Mutating an antibody against an IS3/IS911 family transposase

The starting design is an antibody Fv that sits across helices and loops of its target, a transposase IS3/IS911 family protein.

Target: MTSKTTNKFSPEVRARAVRLVLDHEGEHVSRWAAVSSIAAKIGCTAQTLHEWVKKAERDSGVRASVPTDVATKLKALERENRELRQANEILRKASAYFAQAELDRRFKP

Starting design: VH: QVQLVQSGAEVKKPGSSVKVSCKASGGSLSGSNISWVRQAPGQGLEYLGEVVMEDLIANYNKKFKGRVTITADKSTSTAYMELSSLRSEDTAVYYCARTLYDDDDDSNMEWYWGQGTMVTVSS VL: DVVMTQSPLSLPVTLGQPASISCRSSQSLDDGGGNTYLNWFQQRPGQSPRRLIYKASNRDSGVPDRFSGSGSGTDFTLKISRVEAEDVGVYYCMQHLMMPYTFGQGTKLEIK

The two are predicted to dock like this:
């Protein structure tokens, strides 16, 4: 039974879930597949377990090599870059459409 | 960058089944889960389940009592949701949504939604 | 399942005035490590939902800074500092700590 201000994922449950992923990921086609499978068994979302694994790895130093403020700025720039690439693709498709329409005009009787 | 395009509207009779498709355009579904959420007219959002694109294993909201089947085809980057034994209360817009796996983005897995597919169940 | 309760369910607002939407969960959405597993979505009339806020307080890319989220544990708030005509729609909170994902009932924001 959970209290009003807690949930069923105690620190011990979270640590065990992370360990299951790290110990068993080789039994799955990828880390994400392992995370999804184990999260389903634990009752959390794959997104949540993914976060717990990443945090555990950062806290242990396995993946932490960039200061937090730089990492935050990098993530923001990567997101903006993805958005700009998406906008560019829309513009590229629009440009191809106009070029095709101009060719069609020239060939019409 | 990635667009999800769903199949067209359907009108179905009670007791029949419907299968809605959700196709990725402009990118890969690798590293994603495709989730299905529905919205009855004038109502809120309700999660149905998801498929993990990498291993094609589906996970379901148990409220649907085994009526939902979610599948996918990696080669066409298409996910499917089939709802059987349709009832009038299943009338809703059915959305697919892609959640991207992002190693660098803690819990900030992006949700990209398809345009929705209206399914009407009437006698 | 985690129950998400929104208030108000209907929110008429004058253009240019602030708006505030409350969301309460039946269980804590905190993981004890500083993360809170609550998202806010906006659904404009006739459109698909769009995420506005993740981890309770982080604006998604392309979301105007007049939107802000706050809260932790079981109590959360979405604020719009100056409501514009394009903000009309239904706003949903969603928890993603526990399966299944669950949404609030929605708050319909209208210009009065």
């Amino acid at each position: 039974m959970t209290s009003k201000t807690t949930n069923k994922f105690s620190p011990e449950v979270r640590a065990r879930a992370v360990r299951l992923v790290l110990d068993h990921e080789g039994e799955h086609v990828s880390r994400w597949a392992a995370v999804s499978s184990i999260a389903a068994k634990i009752g959390c979302t794959a997104q949540t377990l993914h976060e717990w694994v990443k945090k555990a790895e950062r806290d242990s130093g396995v993946r932490a090599s960039v200061p937090t403020d730089v990492a935050t700025k990098l993530k923001a720039l990567e997101r903006e870059n993805r958005e700009l690439r998406q906008a560019n693709e829309i513009l590229r498709k629009a440009s191809a459409y106009f070029a095709q329409a101009e060719l069609d005009r020239r060939f019409k009787p | 960058q990635v667009q999800l395009v769903q199949s067209g509207a359907e009108v179905k009779k009670p007791g029949s089944s419907v299968k809605v498709s959700c196709k990725a355009s402009g990118g890969s579904l690798s590293g994603s889960n495709i989730s299905w959420v529905r919205q009855a007219p004038g109502q809120g959002l309700e999660y149905l389940g998801e498929v993990v694109m990498e291993d094609l294993i589906a996970n379901y909201n148990k409220k649907f009592k085994g009526r939902v089947t979610i599948t996918a085809d990696k080669s066409t980057s298409t996910a499917y949701m089939e709802l059987s034994s349709l009832r009038s209360e299943d009338t809703a817009v059915y959305y697919c949504a892609r959640t991207l796996y992002d190693d660098d983005d803690d819990s900030n897995m992006e949700w990209y939604w398809g345009q929705g597919t209206m399914v009407t169940v009437s006698s | 399942d985690v129950v998400m309760t929104q208030s108000p369910l209907s929110l008429p607002v004058t253009l240019g005035q602030p708006a505030s939407i409350s969301c309460r969960s039946s269980q804590s959405l905190d993981d004890g490590g500083g993360n809170t597993y609550l998202n806010w979505f906006q659904q404009r009339p006739g459109q698909s939902p769009r995420r506005l806020i993740y981890k309770a307080s982080n604006r998604d890319s392309g979301v105007p800074d007049r939107f802000s989220g706050s809260g932790s544990g079981t109590d959360f708030t979405l604020k719009i500092s100056r409501v514009e005509a394009e903000d009309v729609g239904v706003y949903y909170c969603m928890q993603h700590l526990m399966m299944p994902y669950t949404f609030g009932q929605g708050t319909k924001l209208e210009i009065k």

Numbering is sequential along each chain. Heavy CDR-H1 and CDR-H2 gather around target Trp32, while CDR-H3 reaches target His50 and Glu51. Light CDR-L1 follows target Thr6 and Asn7, and CDR-L3 lies along target Gly43 to Thr48. All structures, and all verdicts on whether binding rises, falls or holds, are computed rather than measured.

1. Light Asp31 in CDR-L1 makes a backbone hydrogen bond with target Arg14, and light Tyr101 in CDR-L3 rests on target Thr45. Is a mutant with light Asp31Asn and Tyr101Arg an improvement or a regression over the start?

Prediction: A large regression, so the start remains the working design. The mutant cannot be placed reliably. Both mutations make the light chain more positive, which may be unwelcome, but their effects cannot be separated.

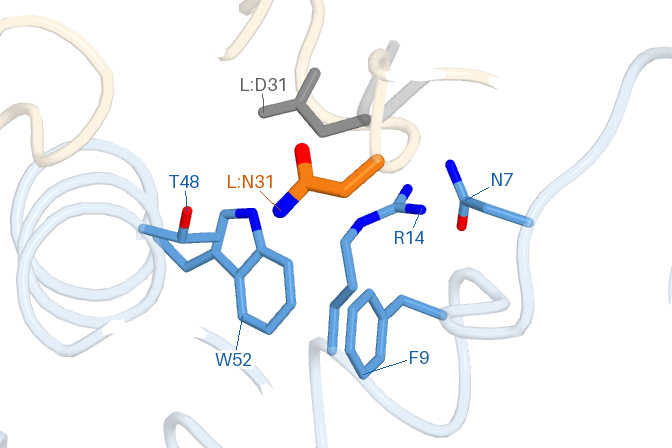
Light Asp31Asn is overlaid on the earlier pose near target Arg14 and Trp52, with the old side chain gray, the new one orange and target residues blue. Here and below, any dashes link polar atoms that lie close in one sampled model; the description keeps to bonds found in a majority of the models.

2. Heavy Asp106 in CDR-H3 lies against target Glu51, although both are negative. What is the effect of Asp106Gly on binding?

Prediction: Negative, and strongly so. The mutant has no dependable pose and is dropped. Glycine removes the like charge but may leave the loop too flexible.

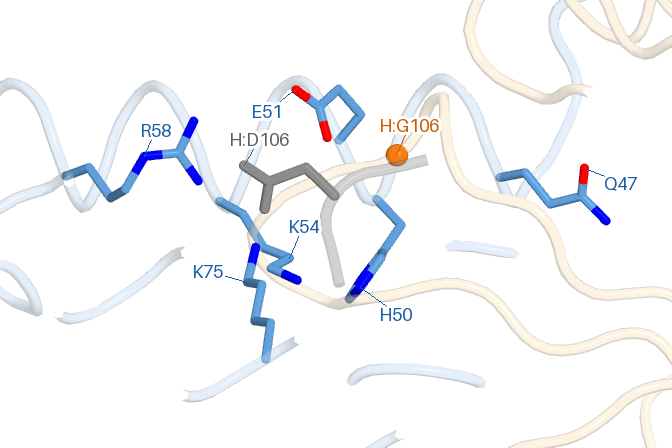
Heavy Asp106Gly is overlaid on the earlier pose near target His50, Glu51 and Lys54.

3. In CDR-L3, light Leu97 nestles against target Asn7, Phe9 and Thr48 and pairs backbones with target Thr45, which light Tyr101 also touches. Would light Leu97Ser with Tyr101Gln be a gain or a loss?

Prediction: Neither one, and the working design stays. The pose shifts and leucine's packing disappears, but the serine makes backbone bonds with target Thr45 and Thr48, and the glutamine still touches Thr45. This stretch may depend more on backbone than on side-chain bulk.

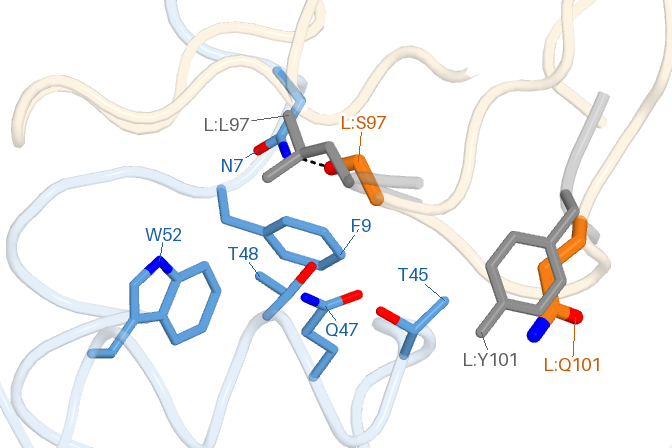
Light Leu97Ser and Tyr101Gln appear with target Phe9, Thr45 and Thr48.

4. In CDR-L1, light Ser28 lies backbone to backbone with target Thr6, and both it and light Asp30 make backbone bonds with target Asn7. Would light Ser28Tyr with Asp30Thr be worth keeping?

Prediction: No, modelled binding declines sharply. No trustworthy pose emerges. Tyrosine may crowd the paired backbones, or the loop may need its aspartate.

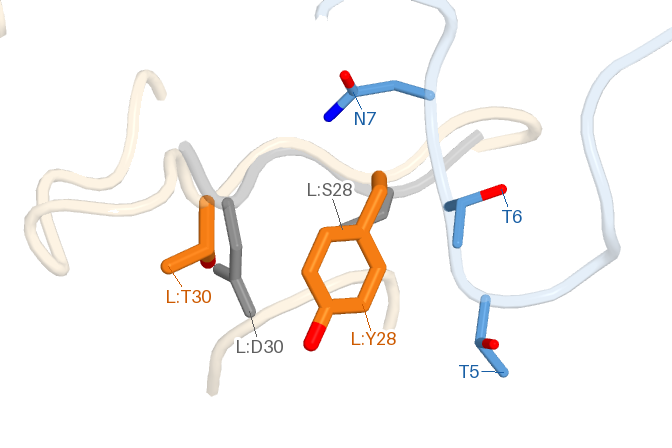
Light Ser28Tyr and Asp30Thr are overlaid on the earlier pose beside target Thr5, Thr6 and Asn7.

5. Heavy Ser32 in CDR-H1 grazes target Trp32, heavy Ser107 in CDR-H3 makes a backbone bond with target Glu51, and light Met98 in CDR-L3 leans on target Asn7 and Phe9. Are heavy Ser32Gly, heavy Ser107Asn and light Met98Asp together an improvement or a regression?

Prediction: A large regression, and none is kept. The complex is too uncertain to show contacts. A charge beside the nonpolar target Phe9 could be costly, though either heavy mutation may also matter.

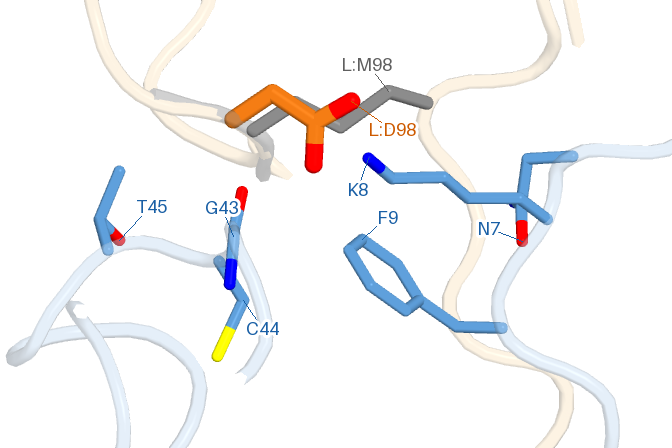
Light Met98Asp is overlaid on the earlier pose near target Asn7, Lys8 and Phe9.

6. Heavy Glu54 in CDR-H2 hydrogen bonds to target Ser30 and rests against target Trp32. How does Glu54Asp affect binding?

Prediction: Positively, and it joins the working design. Aspartate keeps both contacts, perhaps holding them with less loss of freedom because it is shorter. Elsewhere, target Glu51 loses its like-charged neighbor, heavy Asp106, and its bond with light Asn35, but mutant 3 shares those changes without benefit.

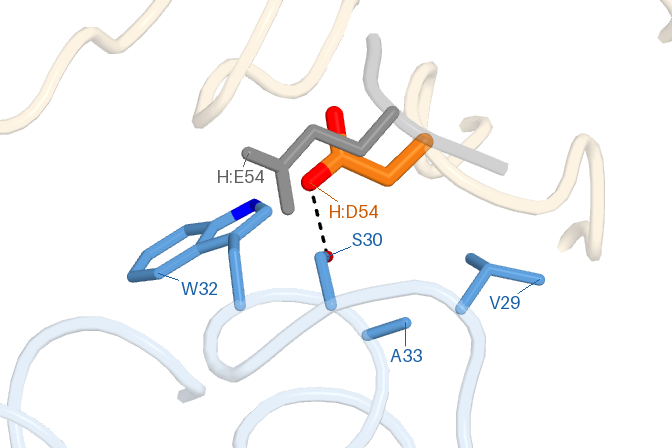
Heavy Glu54Asp appears with target Ser30 and Trp32.

7. Heavy Asn33 in CDR-H1 touches and hydrogen bonds to target Trp32, while heavy Val52 in CDR-H2 meets target Ser36. Would heavy Asn33Tyr with Val52Asn be a gain or a loss?

Prediction: A loss, so both are set aside. The tyrosine touches target Trp32 without a hydrogen bond, while the new asparagine gains one to target Ser36. The lost bond may be worth more than the new one.

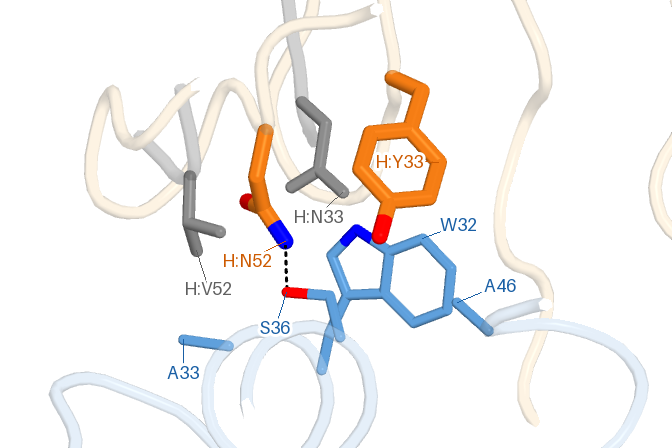
Heavy Asn33Tyr and Val52Asn appear with target Trp32 and Ser36.

8. Heavy Asp54 now holds target Ser30 by a hydrogen bond and lies against target Trp32. If Asp54Thr is adopted, is it worth keeping?

Prediction: No, expected binding declines. Threonine only brushes target Val29, Ser30 and Ala33. Both acids tried here make the hydrogen bond, suggesting that a carboxylate suits this spot.

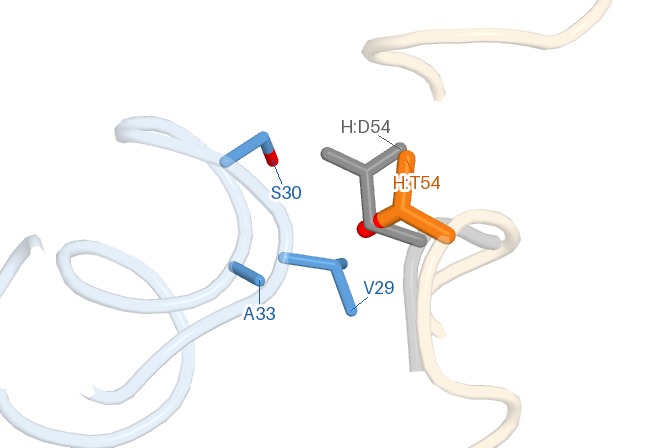
Heavy Asp54Thr appears near target Val29, Ser30 and Ala33, with the old binder overlaid on the new pose.

9. Heavy Gly31 in CDR-H1 skims target Trp32. Light Asp31 makes its backbone bond with target Arg14 and now touches target Trp52. Is heavy Gly31Tyr with light Asp31Val an improvement or a regression?

Prediction: A large regression, leaving the working design unchanged. The mutant's placement is unreliable. As in mutant 1, an acid near target Arg14 is removed, a plausible cause, although another mutation accompanies it each time.

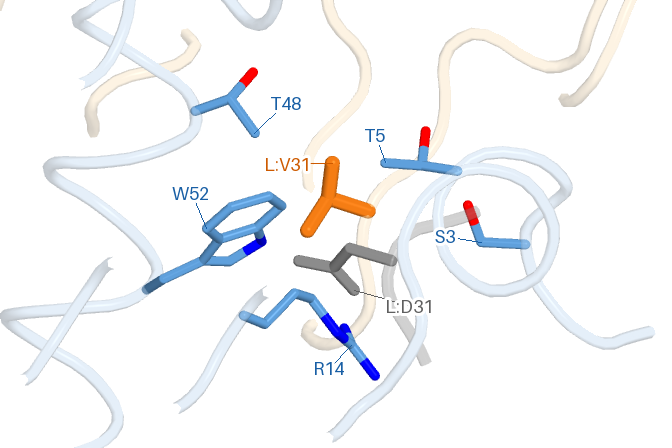
Light Asp31Val appears with target Arg14 and Trp52.

10. In the working design, heavy Asp103 and Trp111 in CDR-H3 have no lasting target contact, while light Asp30 makes a backbone bond with target Asn7. What is the effect of heavy Asp103Leu, heavy Trp111Phe and light Asp30Gly together?

Prediction: Strongly negative, and all are discarded. The glycine keeps its bond, the leucine adds a backbone bond with target Lys54, and the phenylalanine finds no steady partner. These contacts do not explain the drop; altered loop shape or charge might.

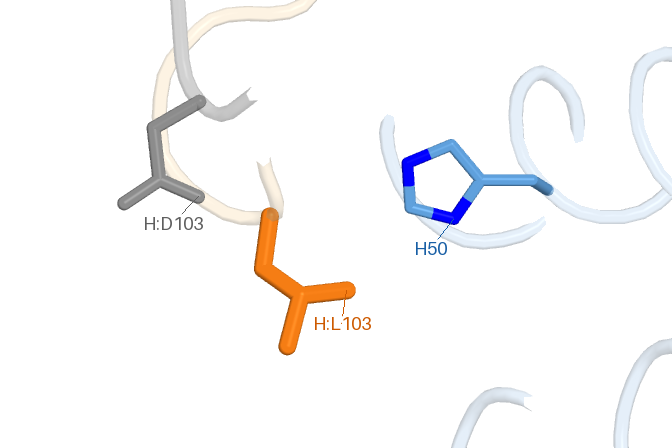
Heavy Asp103Leu appears near target His50, with the old binder overlaid on the new pose.

11. Heavy Gly31 grazes target Trp32, heavy Asn33 hydrogen bonds to it, and heavy Asp55 in CDR-H2 touches target Ala33. Would heavy Gly31Gln, Asn33Met and Asp55Glu be a gain or a loss?

Prediction: A loss, and none carries forward. The glutamine remains peripheral, and the glutamate adds hydrogen bonds to target His28 and the Val29 backbone. However, methionine touches target Trp32 without bonding, and heavy Asp54 loses contact with that ring. As in mutant 7, new bonds may not repay a poorer hold on the tryptophan.

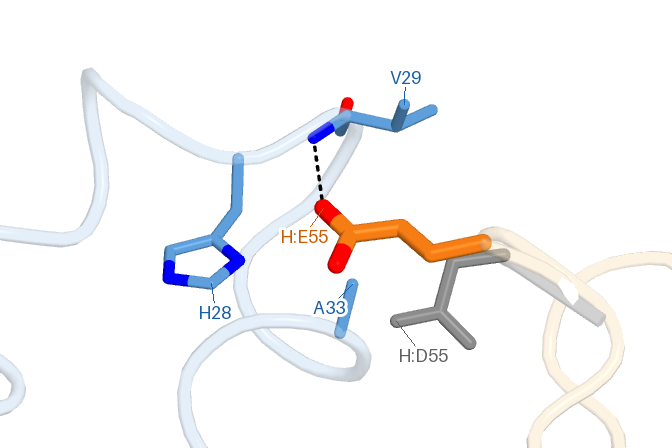
Heavy Asp55Glu appears with target His28, Val29 and Ala33.

12. Heavy Asp104 in CDR-H3 has no consistent target partner, and light Asp30 makes its backbone bond with target Asn7. Would heavy Asp104Glu with light Asp30Glu be worth keeping?

Prediction: No, computed binding falls steeply. The bond to target Asn7 survives and heavy Glu104 stays unengaged, but the pose moves. Light Ser28 loses its backbone pairing with target Thr6, and light Thr74 leaves target Lys4. Since charge is conserved, the extra length may upset how CDR-L1 sits.

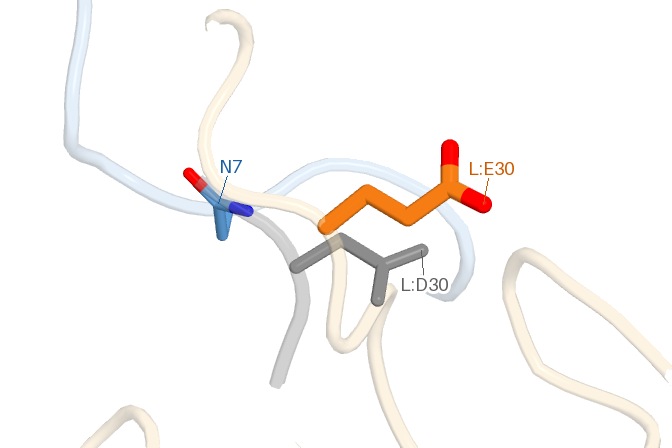
Light Asp30Glu appears beside target Asn7.

13. Heavy Met109 in CDR-H3 contacts target Trp32 and Gln47. Light Met99 in CDR-L3 pairs backbones with target Gly43 and touches target Thr45. Is heavy Met109Tyr with light Met99Leu an improvement or a regression?

Prediction: An improvement, and both enter the working design. The tyrosine lies along target Gln47, His50 and Glu51, hydrogen bonding to His50 and Glu51. The leucine keeps the old contacts and adds target Cys44. A ring with a hydroxyl plausibly suits this polar helix face, though neither mutation is tested alone.

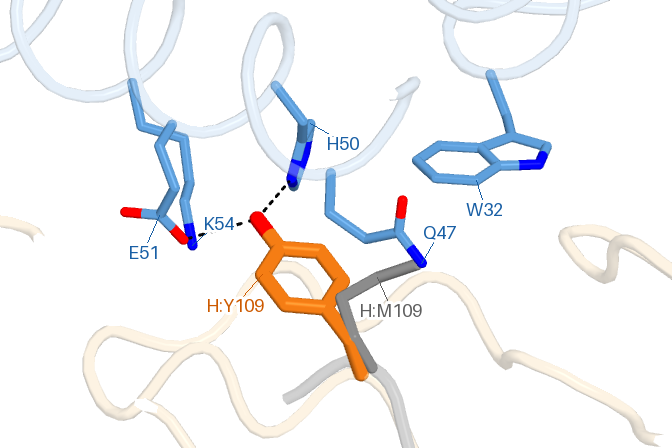
Heavy Met109Tyr appears near target Gln47, His50 and Glu51, with the old binder overlaid on the new pose.

14. Heavy Ile57 in CDR-H2 has no stable target contact, light Gly33 in CDR-L1 brushes target Lys55, and light His96 in CDR-L3 makes backbone bonds with target Thr45 and Thr48. What is the effect of heavy Ile57Glu with light Gly33Asp and His96Asn?

Prediction: Positive, and all are kept. The aspartate forms a salt bridge with target Arg14 and rests on target Lys55. The asparagine retains the backbone bonds and hydrogen bonds to target Gln47, while the glutamate stays unengaged. Heavy Asp103 gains a bond to target His50, and heavy Tyr109 loses its bond to target Glu51. Matching an acid to a basic patch probably helps, but the credit belongs to the set.

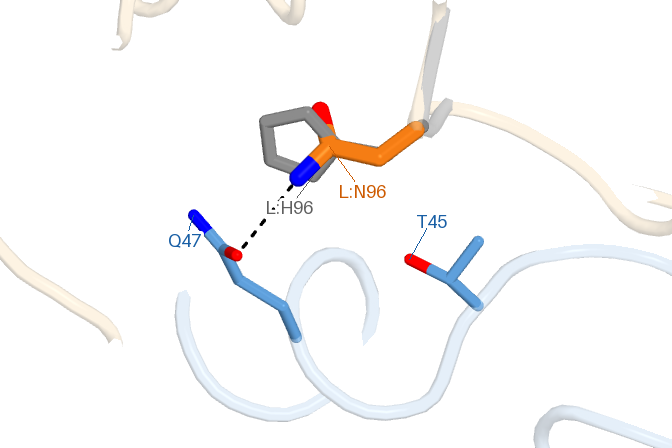
Light His96Asn appears near target Thr45 and Gln47, with the old binder overlaid on the new pose.

The best design is mutant 14, carrying heavy Glu54Asp, Ile57Glu and Met109Tyr with light Gly33Asp, His96Asn and Met99Leu. It is predicted to bind far better than the start, and its interface is modelled with confidence.

Final design: VH: QVQLVQSGAEVKKPGSSVKVSCKASGGSLSGSNISWVRQAPGQGLEYLGEVVMDDLEANYNKKFKGRVTITADKSTSTAYMELSSLRSEDTAVYYCARTLYDDDDDSNYEWYWGQGTMVTVSS VL: DVVMTQSPLSLPVTLGQPASISCRSSQSLDDGDGNTYLNWFQQRPGQSPRRLIYKASNRDSGVPDRFSGSGSGTDFTLKISRVEAEDVGVYYCMQNLMLPYTFGQGTKLEIK

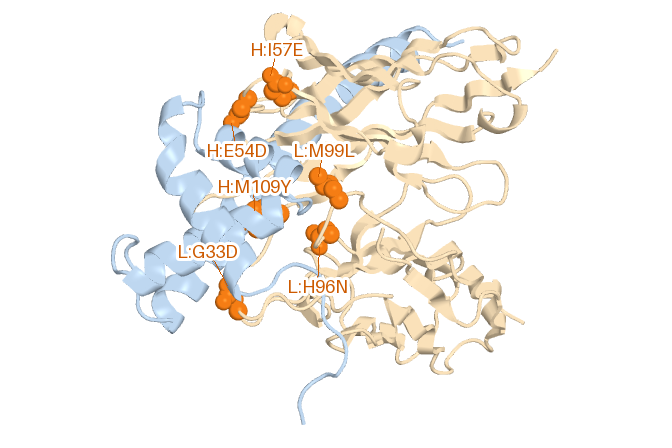
The final complex shows the target in pale blue and the binder in pale orange, with side chains that differ from the start as orange spheres.

What does this target want from a binder? On the heavy chain, the predictions favor Asn33 hydrogen bonding to target Trp32, a short acid at 54 for target Ser30, and a tyrosine at 109 against the helix around target His50. Only heavy Glu54Asp shows its benefit in isolation.

On the light chain, they favor aspartates at 31 and 33 facing target Arg14, and backbone bonds from Ser28 and Asp30 to the target's Thr6 and Asn7 loop. Light Asn96, Leu97 and Leu99 supply backbone bonds along target Gly43 to Thr48, where the bulk of light Leu97 seems dispensable, and nonpolar light Met98 covers target Phe9.

The predictions disfavor glycine at heavy 106 and threonine at heavy 54. Less certainly, because these mutations come in combinations, they argue against replacing light Asp30 or Asp31, enlarging light Ser28, placing a charge at light 98 or 101, and trading the hydrogen bond to target Trp32 for others nearby.